Side-chain requirements of a nanobody directed at an AbiEii/AbiGii family nucleotidyl transferase

The surface covered by the nanobody brings together three parts of its target, a bacterial nucleotidyl transferase of the AbiEii/AbiGii toxin family: a largely hydrophobic N-terminal segment, a tyrosine-bearing helix end with its following loop, and an acidic helix end and loop nearer the C terminus. All structures and outcomes described here are computed predictions, untested by experiment.

Target sequence: MYVFQGVLLSEELDVLKLVAQILDEQEISYMITGSIAANYYTIPRMTRDIDVIVELHSDVIDNTYTAFKSEFYIDRQMISEAIAKQSSFNIIHNKTLVKVDFIVKKDSEYRREEFGRRKRVEIDEASINITAPEDLIISKLYWAKDSHSEMQLRDVKNLSEDLCNINRPYLEKWVKKLGLEKIYEEALK

Starting nanobody sequence: EVQLVESGGGVVQPGGSLRLSCAASGFTYPVIISYWYRQAAGIERELIARITLFGAINYVDSVKGRFTISRDNSENTMYLQMNSLRAEDTGLYYCAKRYWLSEDEDVKIWGQGTLVTVSS

The predicted pose of the binder on its target:
């Protein structure tokens, strides 16, 4: 059985690279997060979702729509609503049906810090912006705090235990400020 | 059966350089993560560098900027370039690799170690 190469399908990587290229060409600031970012840093697992935090404002809606519409299903009204509510919208790659979730960056102290810490990395010869590992831990804890998702907690444990040079003071500061201590202790058990 | 063999250790003066190699043989599964560890006398084995399948590289602060992990996938060989060596870098250096065995199972294997001595 051919199980480990299914963890990061070539279709998802190709779509990721296409999305990153389009965002760079449009000069839209972004960072990859979620399961794709976890697969970059630690033990990979199957995922079909691409999660992207983006800095979008209403004045680039038309450009964003036009840049993606030829290869993706994209809805102008959903973009406008996501910007207004600082929420999310998705696009779907027409040929592969890979879903990309765009999360509009919220304007808060932590979200500005997180976004400013993003790293430019090379993945399969493509240059891509990705969340820092400490912020990925925080993101997964935030998702897991109410759901107690076993997958999110496992990712936190892997990131925490299998990486050297984690910025512990930074991580602990924000875990405390965001009220994530209990779920963080649960992840490390 | 997968085996890892480190080489390139030796005696070097402070400020010198060494290049360690980790040759893998007998494996049939893709490597997920490759690691370099070191162990000084009386101390627990310390992770110092790692590289993931997708190229994420991570170093401990004490070696950052001086050591460089790399790999040559065509030769199934991983390297650690060690520059600006210091006395505290003296120790036994191990490579380790994590491999998938199945969808639900991975294993970590270790080399035997190669000795690095930094002394005048």
């Amino acid at each position: 059985m051919y199980v480990f190469q299914g963890v990061l399908l070539s279709e998802e990587l190709d779509v990721l690279k296409l999305v990153a290229q389009i965002l760079d060409e449009q000069e839209i600031s972004y960072m990859i997060t979620g399961s794709i970012a976890a697969n970059y840093y630690t033990i990979p697992r199957m995922t079909r979702d691409i999660d992207v935090i983006v800095e979008l404002h209403s004045d680039v809606i038309d450009n964003t729509y036009t840049a993606f519409k030829s290869e993706f299903y994209i809805d102008r009204q959903m973009i406008s609503e996501a910007i207004a509510k600082q929420s999310s919208f998705n696009i779907i790659h027409n040929k592969t049906l890979v879903k990309v979730d765009f999360i509009v960056k919220k304007d808060s102290e932590y979200r500005r810090e997180e976004f400013g810490r993003r790293k430019r990395v090379e993945i399969d010869e493509a240059s891509i912006n990705i969340t820092a590992p400490e912020d990925l831990i925080i993101s997964k804890l935030y998702w897991a705090k109410d759901s107690h998702s076993e997958m999110q907690l496992r990712d936190v444990k892997n990131l925490s235990e299998d990486l050297c040079n984690i910025n512990r003071p930074y991580l602990e500061k924000w875990v405390k400020k965001l009220g994530l201590e209990k779920i963080y202790e649960e992840a490390l058990k | 059966e997968v085996q890892l063999v480190e080489s390139g250790g030796g005696v070097v003066q402070p400020g010198g350089s060494l290049r360690l190699s980790c040759a893998a043989s007998g494996f049939t599964y893709p490597v997920i993560i490759s690691y370099w560890y070191r162990q000084a006398a009386g101390i627990e084995r310390e992770l110092i560098a790692r590289i993931t399948l997708f190229g994420a590289i991570n170093y401990v602060d004490s070696v950052k900027g001086r050591f460089t992990i790399s790999r040559d996938n065509s030769e199934n060989t991983m390297y650690l370039q060690m520059n600006s060596l210091r006395a505290e870098d003296t120790g036994l250096y191990y490579c380790a690799k994590r491999y998938w065995l199945s969808e639900d199972e991975d294993v970590k294997i270790w080399g035997q170690g190669t000795l690095v001595t930094v002394s005048s």

Numbering is sequential along each chain and follows no antibody scheme. In the starting model, the binder's CDR2 spans target residues Asn39 to Pro44 and Asp162 to Asn165, while CDR1 and CDR3 meet the first of these stretches and the N-terminal segment. Each variant is compared with the reference, the best design so far, which is initially the starting sequence.

1. A56G removes the methyl group of Ala56 in CDR2, which rests against target Tyr40 and Tyr41. All told, the variant is predicted to bind more weakly, and it is set aside. Its placement on the target is uncertain, but glycine plausibly gives up a small hydrophobic contact and loosens the loop.

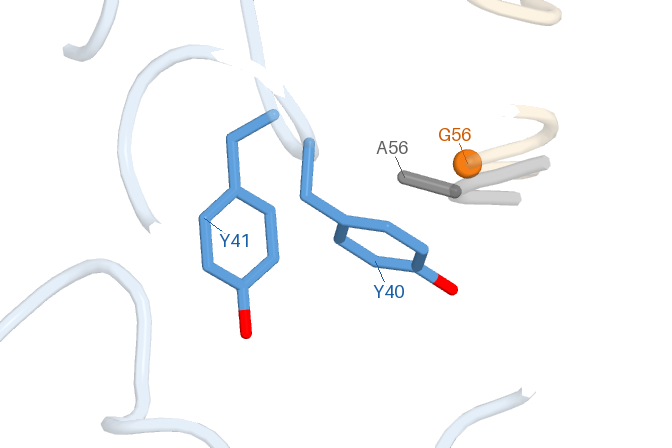
A56G beside target Tyr40 and Tyr41, with the old side chain in gray, the new residue in orange and target residues in blue. Dashes in these pictures mark polar contacts in a single prediction; the description keeps to bonds found in a majority of the models.

2. P30I and W100R replace Pro30 in CDR1, which touches target Phe4, and Trp100 in CDR3, which touches target Phe4 and Pro44. For this variant, the predicted strength of binding persists at about the same level, and the reference is kept. Ile30 meets target Tyr2 and Phe4, while Arg100 lies against target Val7 and hydrogen-bonds to the backbone of Gly6 and Pro44. These interactions may roughly repay the lost aromatic packing.

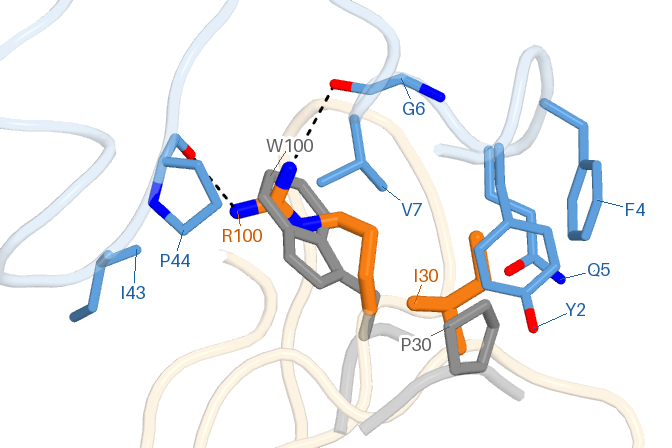
P30I and W100R with target Tyr2, Phe4, Gly6, Val7 and Pro44.

3. P30I is paired with A56I, altering the binder's contacts with target Phe4 and with Tyr40 and Tyr41, respectively. The pair seems to hurt predicted binding severely and is dropped. No reliable complex emerges. Since P30I was tolerated in variant 2, crowding of the tyrosines by Ile56 is the likelier cause, although it is not isolated.

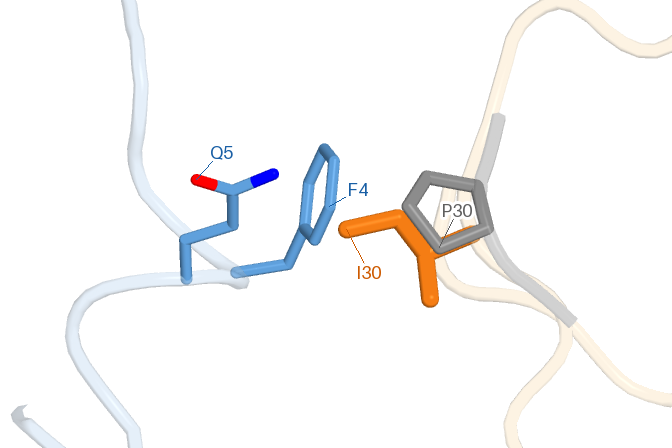
P30I near target Phe4 and Gln5, with the variant laid onto the earlier design's pose.

4. N58L replaces Asn58 in CDR2, which sits against target Leu163 and Cys164 and hydrogen-bonds to the Cys164 backbone. If it is applied, binding is expected to fall sharply, so the reference stands. The variant cannot be placed with confidence. Leucine is close to asparagine in size but forms no side-chain hydrogen bonds, which suggests that this site needs a polar partner.

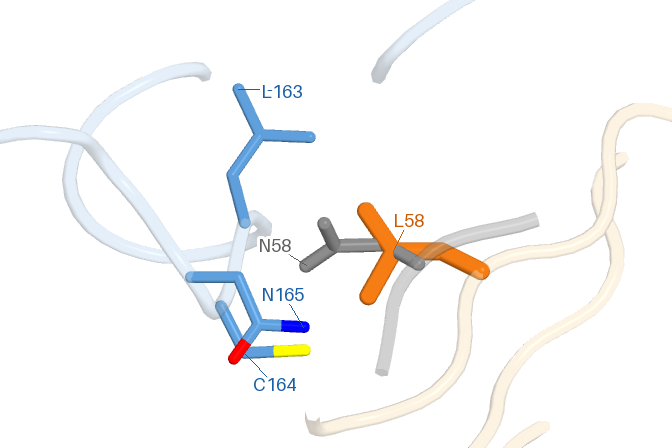
N58L beside target Leu163, Cys164 and Asn165.

5. P30I and R98I change the proline next to target Phe4 and the CDR3 arginine that leans on target Ile43. With both swapped in, the nanobody ends up a much weaker predicted binder, and neither is kept. Its contacts cannot be resolved. Loss of the long, charged Arg98 side chain may be responsible, but the two effects are not separated.

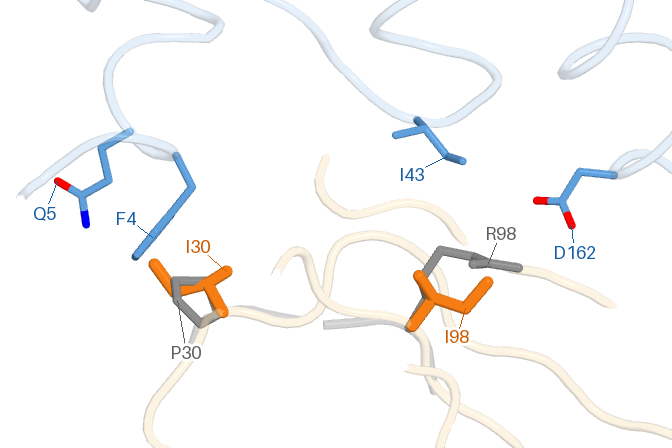
P30I and R98I laid onto the earlier design's pose, with target Phe4, Gln5, Ile43 and Asp162.

6. P30W enlarges the residue beside target Phe4, and T52I replaces Thr52 in CDR2, which touches target Tyr41 and hydrogen-bonds to the Tyr40 backbone. Overall, the variant is computed to bind far more weakly and is discarded. It adopts no dependable position. Isoleucine lacks the threonine hydroxyl and may be too large here, though the bulky tryptophan could also contribute.

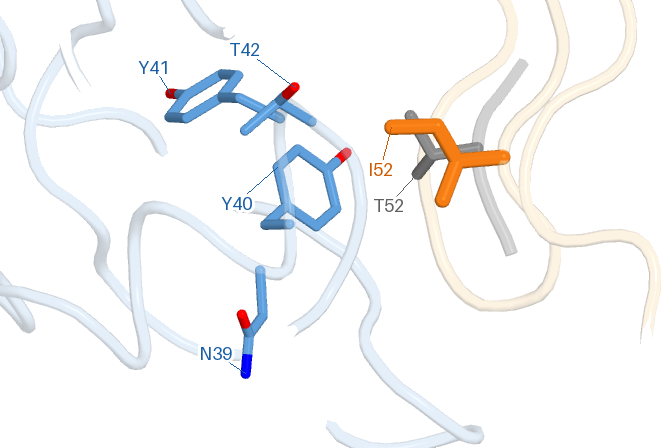
T52I beside target Asn39, Tyr40, Tyr41 and Thr42.

7. R50Y and R98L remove two binder arginines. Arg50 in CDR2 forms a salt bridge with target Asp162, touches Leu163 and hydrogen-bonds to the backbone of Tyr41 and Asp162, while Arg98 adjoins target Ile43. For this variant, the predicted strength of binding shrinks greatly, leaving the reference unchanged. Without a trustworthy complex the cause is conjectural: a rigid ring may fit poorly at position 50, or Arg98 may be missed.

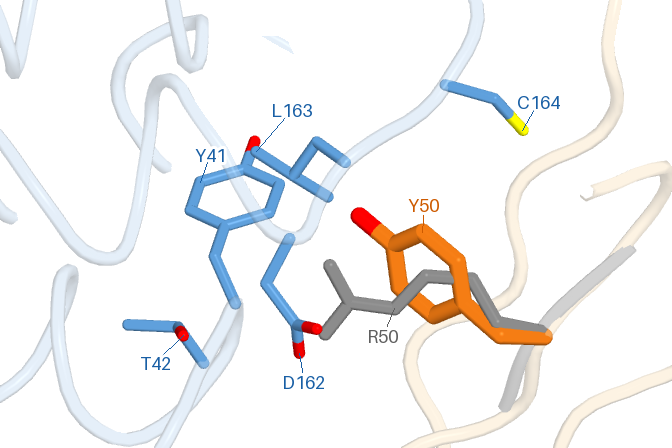
R50Y laid onto the earlier design's pose, near target Tyr41, Asp162 and Leu163.

8. N58D puts a carboxylate in place of the amide that contacts target Leu163 and Cys164. This substitution seems to help predicted binding greatly, and the variant becomes the reference. Asp58 retains the contact and backbone hydrogen bond with target Cys164, which binder Arg50 now also touches, and binder Pro30 reaches target Val3. The contacts change little for so large a gain; a charged acceptor may simply engage the backbone better.

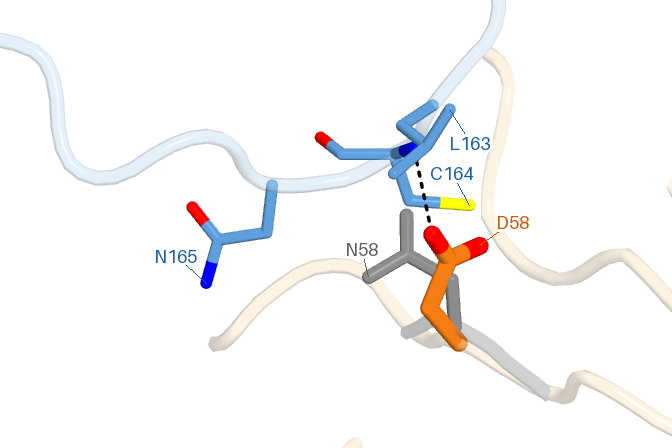
N58D beside target Leu163, Cys164 and Asn165.

9. Y29F alters a CDR1 residue with no steady target contact, and R50M replaces the arginine that bonds to target Tyr41 and Asp162 and touches Leu163 and Cys164. If both are applied, binding is expected to rise, and both are carried forward. Met50 lies against target Asp162 and Leu163, and binder Asp58 gains a hydrogen bond to the target Asn165 backbone. Salt bridges to Asp162 from binder positions 50 and 98 disappear. A flexible nonpolar chain therefore appears sufficient at position 50, although Y29F may share the credit.

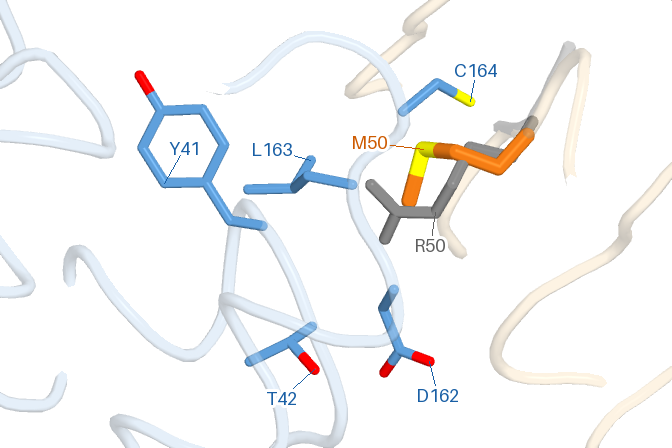
R50M among target Tyr41, Thr42, Asp162, Leu163 and Cys164.

10. P30S changes a proline that now lacks a persistent target contact, and D58H replaces the aspartate that lies along target Leu163 to Asn165 and bonds to that backbone. Swapping these in leaves a far weaker predicted binder, which is not retained. No well-defined complex is obtained. The larger, mostly neutral histidine probably cannot reproduce the carboxylate's interactions, though serine might also loosen CDR1.

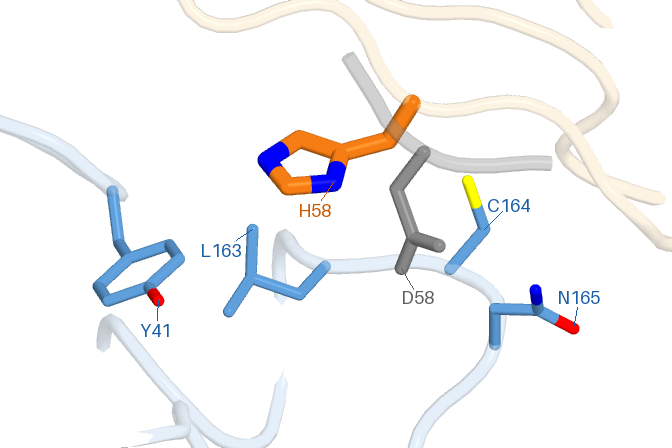
D58H with target Tyr41, Leu163, Cys164 and Asn165.

11. T52N replaces the threonine at target Tyr40 and Tyr41, and Y99F alters a CDR3 residue with no lasting target contact. All told, the variant is predicted to bind much more weakly, and the reference holds. Asn52 keeps the hydrogen bond to target Tyr40 but loses the Tyr41 contact, and binder Met50 parts from target Asp162 and Leu163. Hydrogen bonding alone may thus be insufficient without threonine's shape.

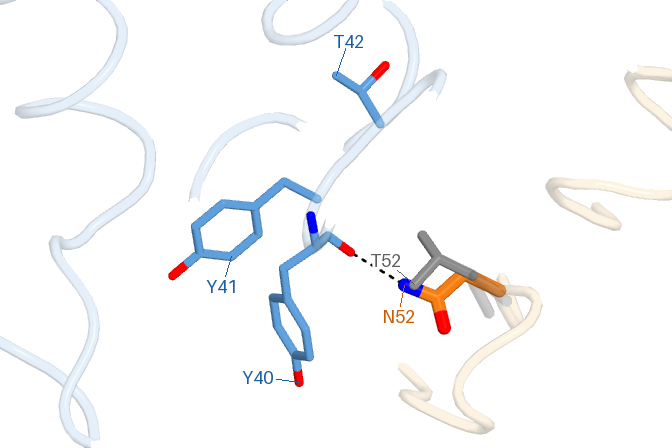
T52N beside target Tyr40, Tyr41 and Thr42.

12. Y99F, at the same non-contacting position, is combined with W100R, which replaces a tryptophan now resting on target Pro44. For this variant, the computed strength of binding grows, and it becomes the reference. Arg100 hydrogen-bonds to the target Pro44 backbone, while Phe99 makes no steady contact. The new bond may help, but W100R brought no net gain in variant 2, so the benefit may depend on context or on Phe99. The result also points to T52N as the liability in variant 11.

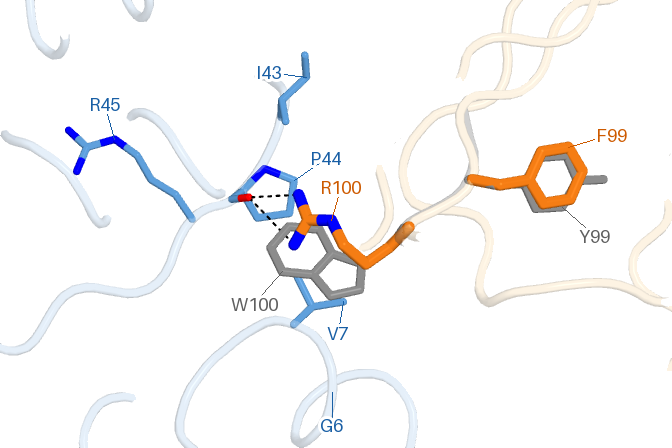
Y99F and W100R with target Gly6, Val7, Ile43, Pro44 and Arg45.

13. D58L removes the carboxylate bonded to the backbone of target Cys164 and Asn165, and Y59F alters a CDR2 neighbour that only grazes those residues. The pair seems to hurt predicted binding and is not adopted. Leu58 touches only target Leu163, although the Phe59 backbone hydrogen-bonds to target Asn165. As in variant 4, the loss of polar contacts at position 58 is the likely cause.

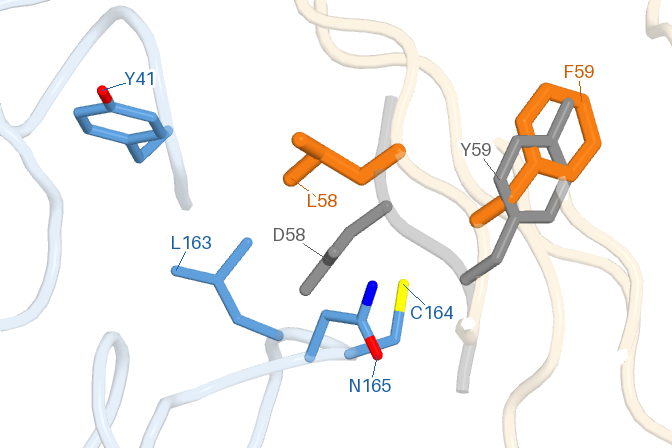
D58L and Y59F with target Tyr41, Leu163, Cys164 and Asn165.

14. T52V and R98N replace the threonine at target Tyr40 and Tyr41 and the arginine against target Ile43. If they are applied, binding is expected to drop steeply, so the reference remains. Val52 instead contacts target Thr42, and Asn98 scarcely reaches Ile43. Binder Ala56 gains a backbone hydrogen bond with target Tyr40, but binder Phe54 loses its hold on target Asn39, Tyr40 and Pro44. The Thr52 hydroxyl may help to seat CDR2, though shortening residue 98 could matter too.

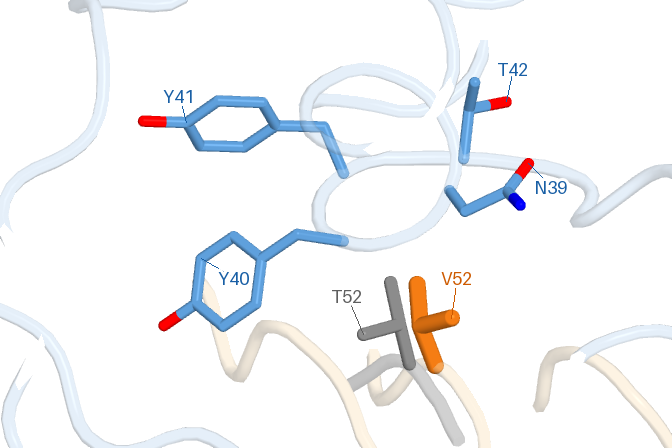
T52V beside target Asn39, Tyr40, Tyr41 and Thr42.

15. I32P changes a CDR1 residue lying against target Pro44, and Y59L replaces the tyrosine that brushes target Cys164 and Asn165. With these swapped in, the nanobody ends up a weaker predicted binder, and the reference is retained. Both new residues keep much the same contacts, and binder Arg98 even gains polar bonds to target Asn158 and Asp162, while binder Phe54 loses target Asn39. The contacts do not clearly explain the decline.

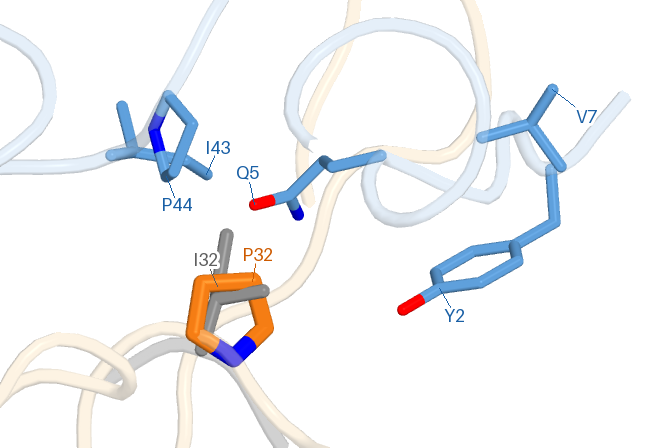
I32P with target Tyr2, Gln5, Val7, Ile43 and Pro44.

The best design overall is variant 12, which carries Y29F, R50M, N58D, Y99F and W100R. It is predicted to bind far more strongly than the starting nanobody, and its interface is modelled with confidence.

Final sequence: EVQLVESGGGVVQPGGSLRLSCAASGFTFPVIISYWYRQAAGIERELIAMITLFGAIDYVDSVKGRFTISRDNSENTMYLQMNSLRAEDTGLYYCAKRFRLSEDEDVKIWGQGTLVTVSS

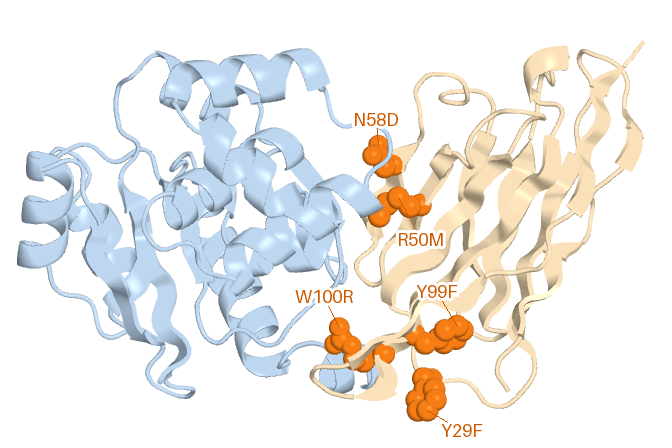
The final complex, with the target in pale blue, the binder in pale orange and the side chains that differ from the start as orange spheres.

The predictions favor a binder anchored through CDR2. The clearest preference is for aspartate at position 58, hydrogen-bonded to the backbone of target Cys164 and Asn165. At target Tyr40 and Tyr41 they favor threonine at 52, which combines a hydroxyl with compact packing, and a small alanine at 56. Flexible methionine suits position 50, against target Asp162 and Leu163. In CDR3 they favor keeping Arg98 beside target Ile43, and they accommodate Arg100 at the target Pro44 backbone. Binder Tyr35 and Asp61 add hydrogen bonds, and Ile33, Leu47, Leu53 and Phe54 add hydrophobic contacts, although none of these is varied.

The predictions disfavor leucine at binder position 58 and glycine at 56 most directly. On the less certain evidence of paired substitutions, they also argue against histidine at 58, a bulky residue at 56, tyrosine at 50, proline at 32, a shorter uncharged residue at 98, and isoleucine, valine or asparagine in place of Thr52.